# Mutating a nanobody against a MarR family regulator

The target was a MarR family DNA-binding transcriptional regulator from Actinomycetes.

Target sequence: MNHPRRELDPVIHSPVRFSVVAALSGVEQAEFRFIRDTVEVSDSALSQHVAALEQAGYVKVTKGRAGRRAKTWLALTESGRRAFTHHLAVLNRIATEPPQPPPEP

Starting nanobody, numbered sequentially along its chain: EVQLVESGGGLVQAGGSLRLSCAASGFTFSDAIMGWYRQAPGKQRVVVASIMMLVIFIYPDSVKGRFTISRDNAKNTVYLQMNSLKPEDTAVYYCAKIDYFDFSDFHWGQGTQVTVSS

Backbone model:
């Protein structure tokens, strides 16, 4: 029997990327700045993580304008939502099936 | 290195409440997956509550709605608020740290006894 960790998605299993995907899972889309502030990282750190999520096909980046300002919008793709749901199921299995400690001598 | 020290256990009557605390040191607390587990005599150690990155909470049905896990990153402390306690909640309660990148690496506290009398 293989350990459940082998089913974890390494793109999602970054602390920052996990937090980004979790925040996006509850909305249709969100502004980059909102996600940045929610997960408490710098612009450059978030940009790097979003690029990895986009390359994996999990996040769609849409650029547009709101008035005189350029804005960047982030959304989970269908693939991203499915991958996150599976990732959560694997984490649940790991937490509910802990290794039992060795008996005390 | 990794140290987890549980406190707050004791004897309580059914229907009562207890709050367990787990003081943590020796690792980057804010990045860790933390959990509470319990073990009754002759039984396996089972999850009671787990908290992942402040956004994901795991509770088995037997405690859902009665137990709440929380964490205070400034104090490196994890809490378990236990309400509406039942005799079947009697067990030794363990704080656990789970390595986010190596899930075979559970670190356990010494445990604190909770006894619920009818």
């Amino acid at each position: 029997m293989n350990h459940p960790r082998r089913e974890l998605d390494p793109v999602i299993h970054s602390p920052v990327r996990f937090s980004v995907v979790a925040a996006l899972s509850g909305v249709e889309q969100a502004e980059f700045r909102f996600i940045r502030d929610t997960v408490e990282v710098s612009d450059s750190a978030l940009s790097q993580h979003v690029a990895a999520l986009e390359q994996a096909g999990y996040v769609k980046v849409t650029k547009g304008r709101a008035g005189r300002r350029a804005k960047t919008w982030l959304a989970l793709t269908e693939s991203g939502r499915r991958a996150f749901t599976h990732h959560l199921a694997v984490l649940n299995r790991i937490a509910t099936e802990p290794p039992q400690p060795p008996p005390e001598p | 290195e990794v140290q987890l020290v549980e406190s707050g256990g004791g004897l309580v009557q059914a229907g009562g409440s207890l709050r367990l605390s787990c003081a943590a040191s020796g690792f980057t607390f804010s990045d860790a997956i933390m959990g509470w587990y319990r073990q009754a005599p002759g039984k396996q150690r089972v999850v009671v509550a787990s908290i992942m990155m402040l956004v994901i909470f795991i509770y088995p049905d037997s405690v859902k709605g009665r137990f709440t896990i929380s964490r205070d990153n400034a104090k490196n402390t994890v809490y378990l608020q236990m309400n509406s306690l039942k005799p079947e909640d009697t067990a030794v309660y363990y704080c656990a740290k789970i390595d986010y990148f190596d899930f075979s690496d559970f670190h356990w506290g010494q445990g604190t006894q909770v006894t619920v009398s009818s």

Every structure and every effect on binding described here was computed, not measured.

## 1. M53Q

The first mutation replaced M53 in the binder's CDR2, whose contacts were unknown because the starting design could not be placed reliably on the target. The variant was expected to be a stronger binder and became the best design so far. Q53 rested against target F18. Its polar amide may suit a partly exposed position better than methionine does.

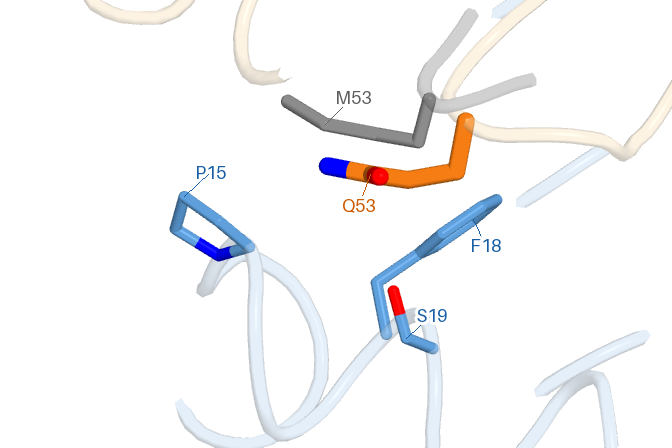
M53Q, with the old side chain in gray, the new one in orange and target P15, F18 and S19 in blue. Only one of the repeated predictions is pictured each time, with dashes for its possible hydrogen bonds; the text follows the consensus of the predictions, so the two can differ.

## 2. F106W

In CDR3, binder F106 lay against target P98 and P99. With tryptophan there, the design was expected to be a far stronger binder, and the mutation was kept. W106 held both prolines and also reached target I94 and A95, suggesting that the larger ring covered this nonpolar patch more fully. Binder Y59 gained packing and a hydrogen bond with target N92, while binder F57 gained target L88 but gave up L91, A95 and a backbone hydrogen bond to N92.

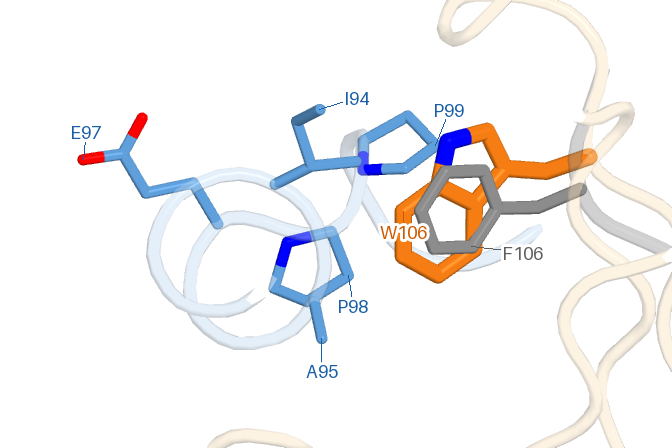
F106W beside target I94, A95, P98 and P99.

## 3. F57M

Binder F57, in CDR2, touched target L88 and N92. The methionine variant was expected to be a much weaker binder than the best design so far and was dropped. It had no dependable pose to inspect, but a flexible chain may be a poor substitute for a flat ring against this helix.

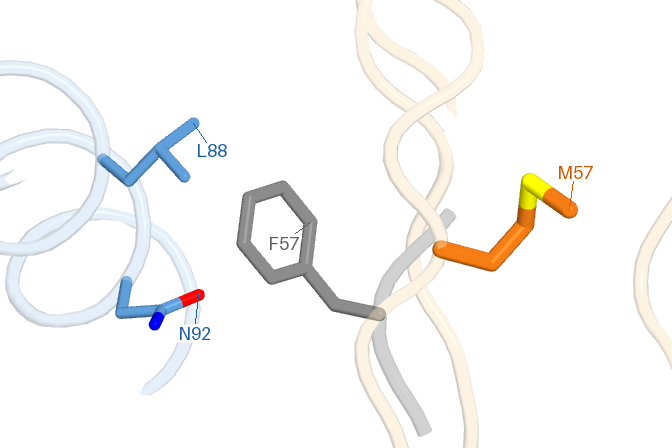
F57M laid onto the earlier design's pose, with target L88 and N92.

## 4. I98V

I98 in the binder's CDR3 only grazed target A95. Shortening it to valine left predicted binding about the same, so isoleucine stayed. V98 made no lasting contact, binder W106 lost target A95, and binder M52 gained target P15. Position 98 probably contributed little directly.

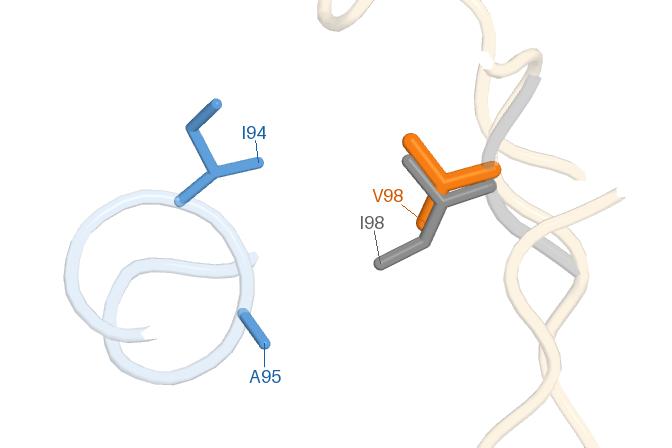
I98V near target I94 and A95.

## 5. L54P+Y100R

Binder L54, in CDR2, brushed target S19, A23 and T38, while Y100, in CDR3, packed against target H13 and P15 and formed hydrogen bonds with H13. A far weaker binder was expected from this pair, and neither mutation was kept. No reliable pose emerged. Proline could have distorted CDR2, or arginine could have fitted poorly beside target H13, but the two effects could not be separated.

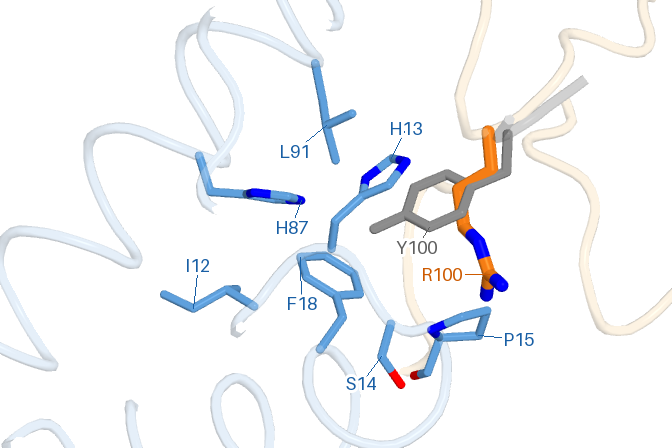
Y100R laid onto the earlier design's pose, with target residues including H13, P15 and F18.

## 6. S104R

S104 in the binder's CDR3 made only glancing contact with target H3. The arginine variant was expected to be a much weaker binder and was set aside. R104 sat close to target R5, so repulsion between positive charges was a likely cause. Farther away, binder Y59 lost its hold on target N92, and binder F57 shifted from target L88 toward L91 and A95.

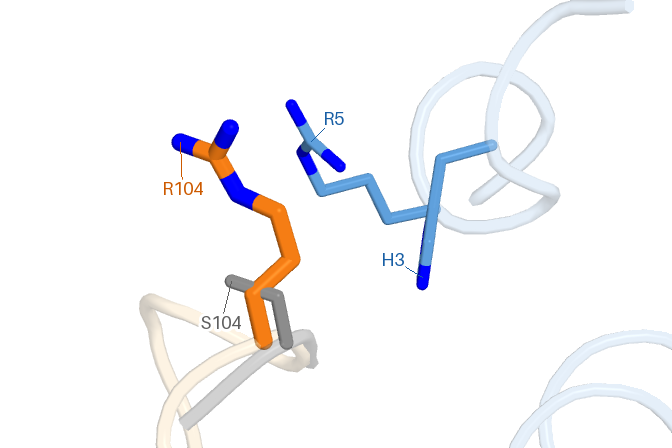
S104R with target H3 and R5.

## 7. V55I

Binder V55, in CDR2, leaned on target F18. With isoleucine, the design was expected to be neither a stronger nor a weaker binder, and valine remained. I55 kept F18 and added target A22, F84 and L88, while binder R45 picked up target P101. These extra contacts brought no clear predicted benefit, for reasons the model did not reveal.

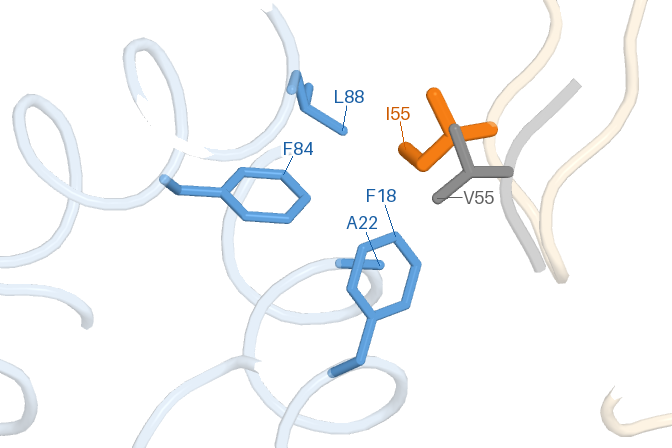
V55I among target F18, A22, F84 and L88.

## 8. D31N

In CDR1, binder D31 sat against target P15. Its neutral counterpart, asparagine, gave a binder of about the same expected strength and was not adopted. N31 touched the same proline, which suggested that the negative charge mattered little here.

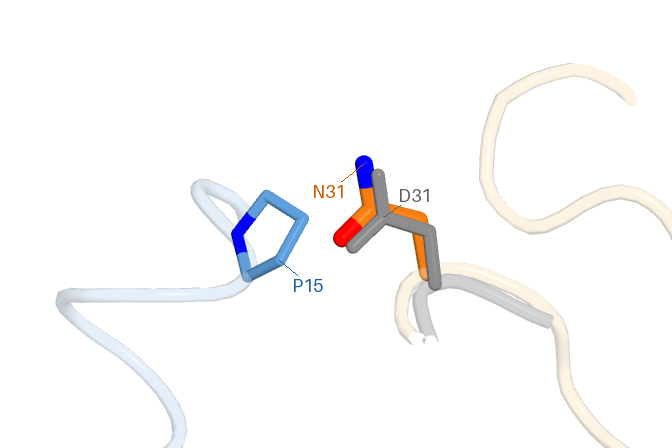
D31N next to target P15.

## 9. Y100S

This mutation removed the ring of binder Y100, which covered target H13 and P15 and was hydrogen bonded to H13. The variant was expected to be a weaker binder, so it was not carried forward. S100 retained only the hydrogen bond from its backbone to H13. Binder F101 also lost target P15, although binder M52 gained target H13. Serine was probably too small to replace the ring's packing and side-chain bonds.

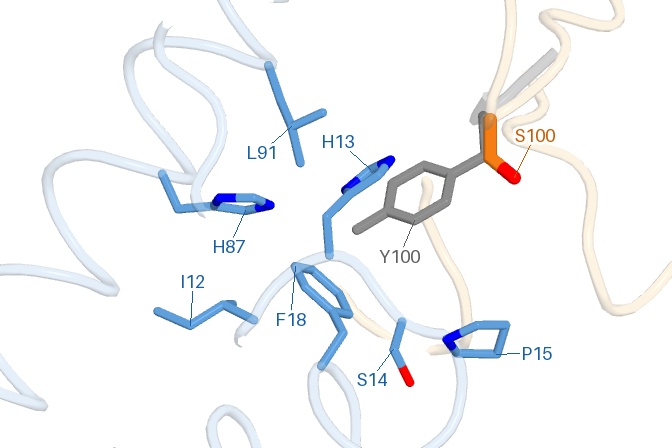
Y100S with target residues including H13, S14, P15 and F18.

## 10. D31F+W106M

Binder D31 touched target P15, and binder W106 spanned target I94, A95, P98 and P99. Changing both was expected to produce a far weaker binder, and the pair was discarded. The variant could not be positioned with confidence. Loss of the broad tryptophan ring was a plausible cause, though a bulky phenylalanine at position 31 may also have contributed.

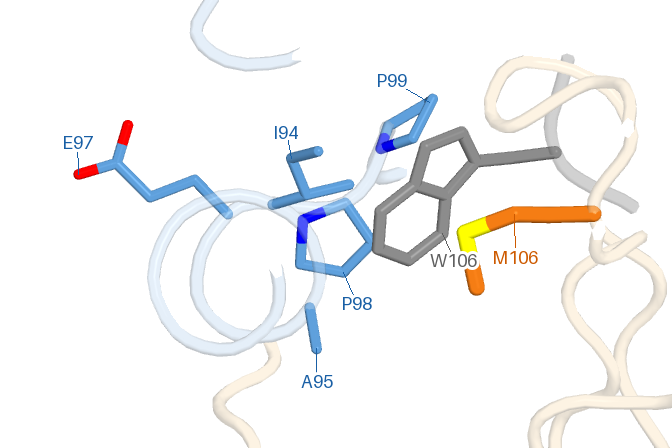
W106M beside target I94, A95, P98 and P99.

## 11. Y59F+W106R

Binder Y59, in CDR2, formed a hydrogen bond with target N92 and packed against N92 and T96, while binder W106 covered the patch from target I94 to P99. This variant was expected to be a much weaker binder and went no further. Its pose was uncertain. Phenylalanine lacks the hydroxyl for that hydrogen bond, and arginine brings charge to a nonpolar surface, so either could have been responsible.

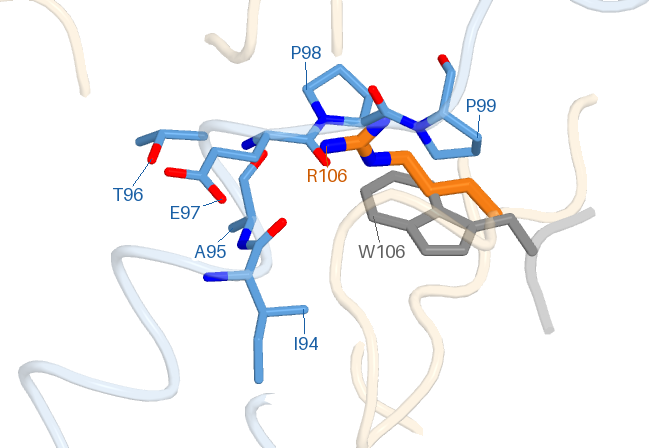
W106R laid onto the earlier design's pose, with target I94 through P99.

## 12. Q53S+F57Y

In the best design so far, binder Q53 touched target F18 and was hydrogen bonded to S19, and binder F57 lay on target L88 and N92. The prediction was for a far weaker binder, so both mutations were dropped. The pose shifted, leaving neither new side chain in steady contact. Binder V55 lost target F18, and target N92 met binder I58 instead of Y59. Serine's shorter reach, tyrosine's added hydroxyl or both may have unseated CDR2.

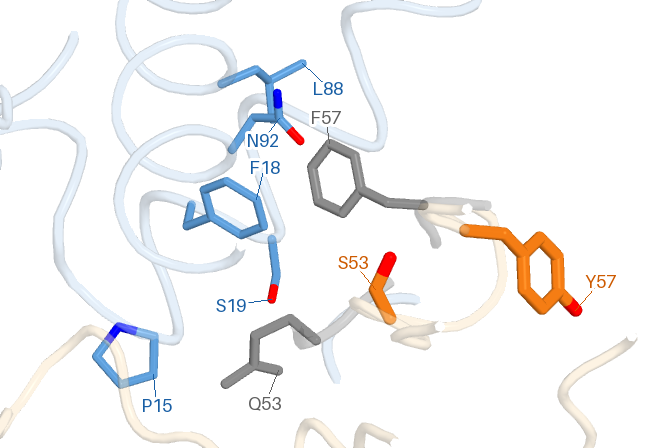
Q53S+F57Y with target P15, F18, S19, L88 and N92.

## 13. Y59T+S104K

Binder Y59 engaged target N92 and T96, whereas binder S104 scarcely reached target H3. Together, the replacements were expected to make a weaker binder and were not retained. T59 had no stable contact, and K104 lay near the like charge of target R5. Among other rearrangements, binder Y100 lost a hydrogen bond to target H13. The charge pairing echoed S104R, but losing the tyrosine at 59 could have mattered as much.

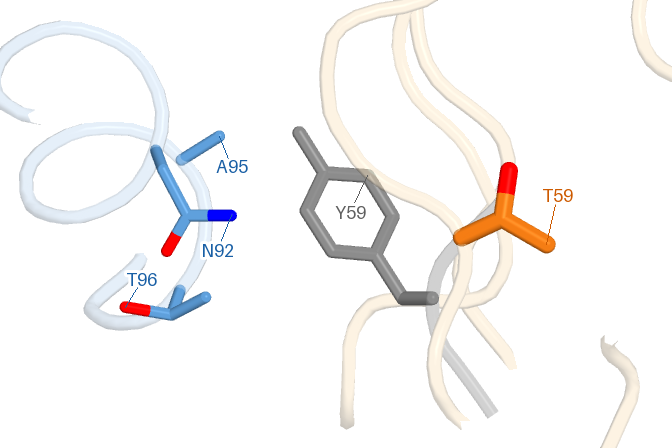
Y59T near target N92, A95 and T96.

## 14. F57S

Serine took the place of binder F57, whose ring met target L88 and N92. The result was expected to be a far weaker binder, and phenylalanine stayed. As with methionine, no trustworthy pose was found. Both single mutations pointed to the ring as a likely support for CDR2.

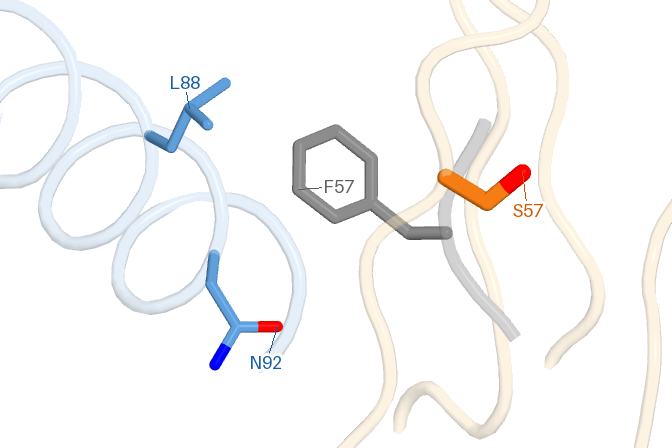
F57S facing target L88 and N92.

## 15. Y100W+F103L

In the binder's CDR3, Y100 engaged target H13 and P15, and F103 touched target H3, P4, R5, L8, H13, L91 and I94. This variant was expected to be a stronger binder and became the best design so far. W100 preserved the tyrosine's packing and hydrogen bonds and added target F18. L103 touched only the hydrophobic target residues L8, L91 and I94. In the binder's framework, Q44 gained packing and R45 a backbone hydrogen bond, both with target Q100. A larger ring at 100 and a compact side chain at 103 may have fitted better, but neither was tested alone.

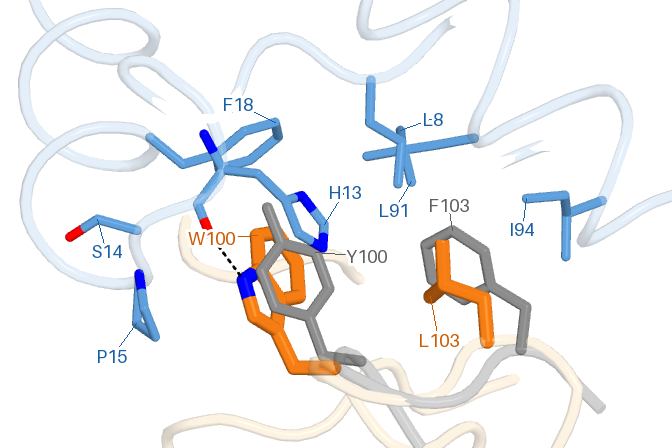
Y100W+F103L with target L8, H13, P15, F18, L91 and I94.

## 16. L103H

Binder L103 nestled against target L8, L91 and I94. With histidine in its place, a much weaker binder was expected, so leucine was kept. H103 formed a hydrogen bond with target H13 and touched H13 and I94, but lost both leucines. CDR2 contacts also rearranged, with binder F57 leaving target L88. The new polar bond apparently could not repay the lost hydrophobic packing.

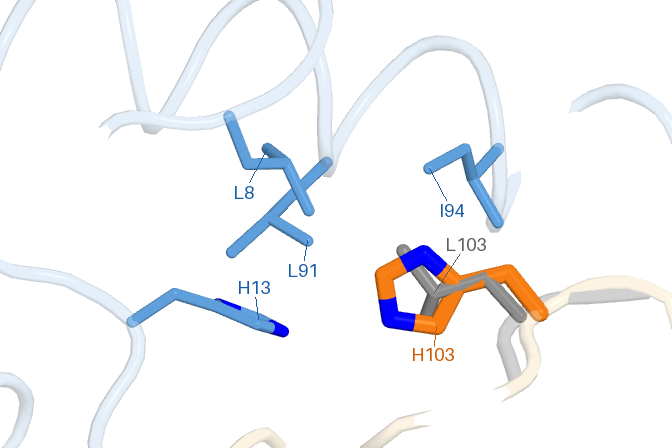
L103H among target L8, H13, L91 and I94.

## 17. F57N+W106L

Binder F57 rested on target L88 and N92, and binder W106 on target I94, A95, P98 and P99. Replacing both rings was expected to yield a weaker binder, and the pair was rejected. N57 made no persistent contact, and L106 reached only target P99. Binder Y59 and R45 lost their hydrogen bonds to target N92 and Q100, respectively. Reduced packing was a likely cause, though the contacts did not explain why the penalty was milder than for the single mutations at 57.

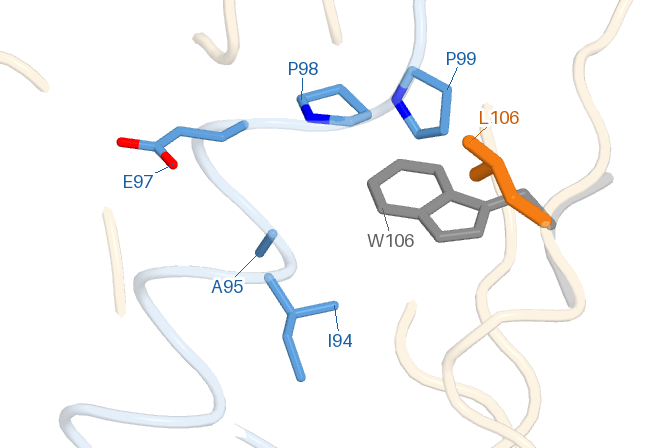
W106L beside target I94, A95, P98 and P99.

## What this target wants from a binder

The best design overall carried M53Q+Y100W+F103L+F106W. It had a confidently modelled interface and was expected to be a far stronger binder than the starting nanobody.

Final sequence: EVQLVESGGGLVQAGGSLRLSCAASGFTFSDAIMGWYRQAPGKQRVVVASIMQLVIFIYPDSVKGRFTISRDNAKNTVYLQMNSLKPEDTAVYYCAKIDWFDLSDWHWGQGTQVTVSS

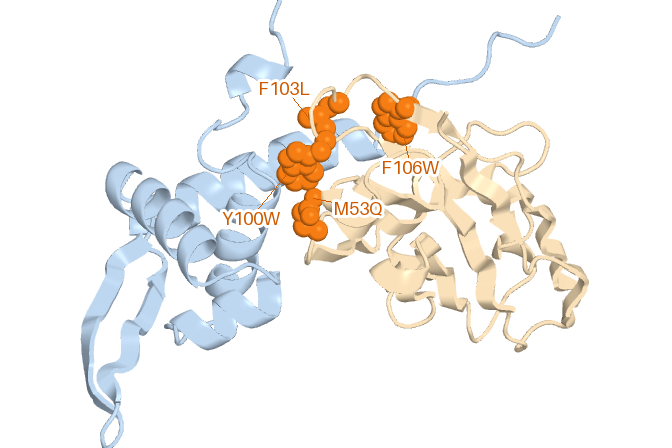
The whole final complex, with the target in pale blue, the binder in pale orange and side chains that differ from the start as orange spheres.

In the binder's CDR3, the predictions favor tryptophan at 106 to cover target I94, A95, P98 and P99, the clearest gain from a single mutation. They also favor a large aromatic residue at 100 that can hydrogen bond to target H13, and a hydrophobic one at 103 against target L8, L91 and I94. Tryptophan and leucine were the best combination tried there.

In CDR2, they favor glutamine over methionine at 53, beside target F18, and phenylalanine at 57, against target L88 and N92. Binder Y59 appears worth keeping for its hydrogen bond to target N92, although it was only changed alongside other residues.

The predictions argue against positive charge at binder position 104, near target R5, against histidine at 103, and against removing the rings at 57, 100 and probably 106. Conservative changes at binder positions 31, 55 and 98 made little predicted difference, even when they added contacts.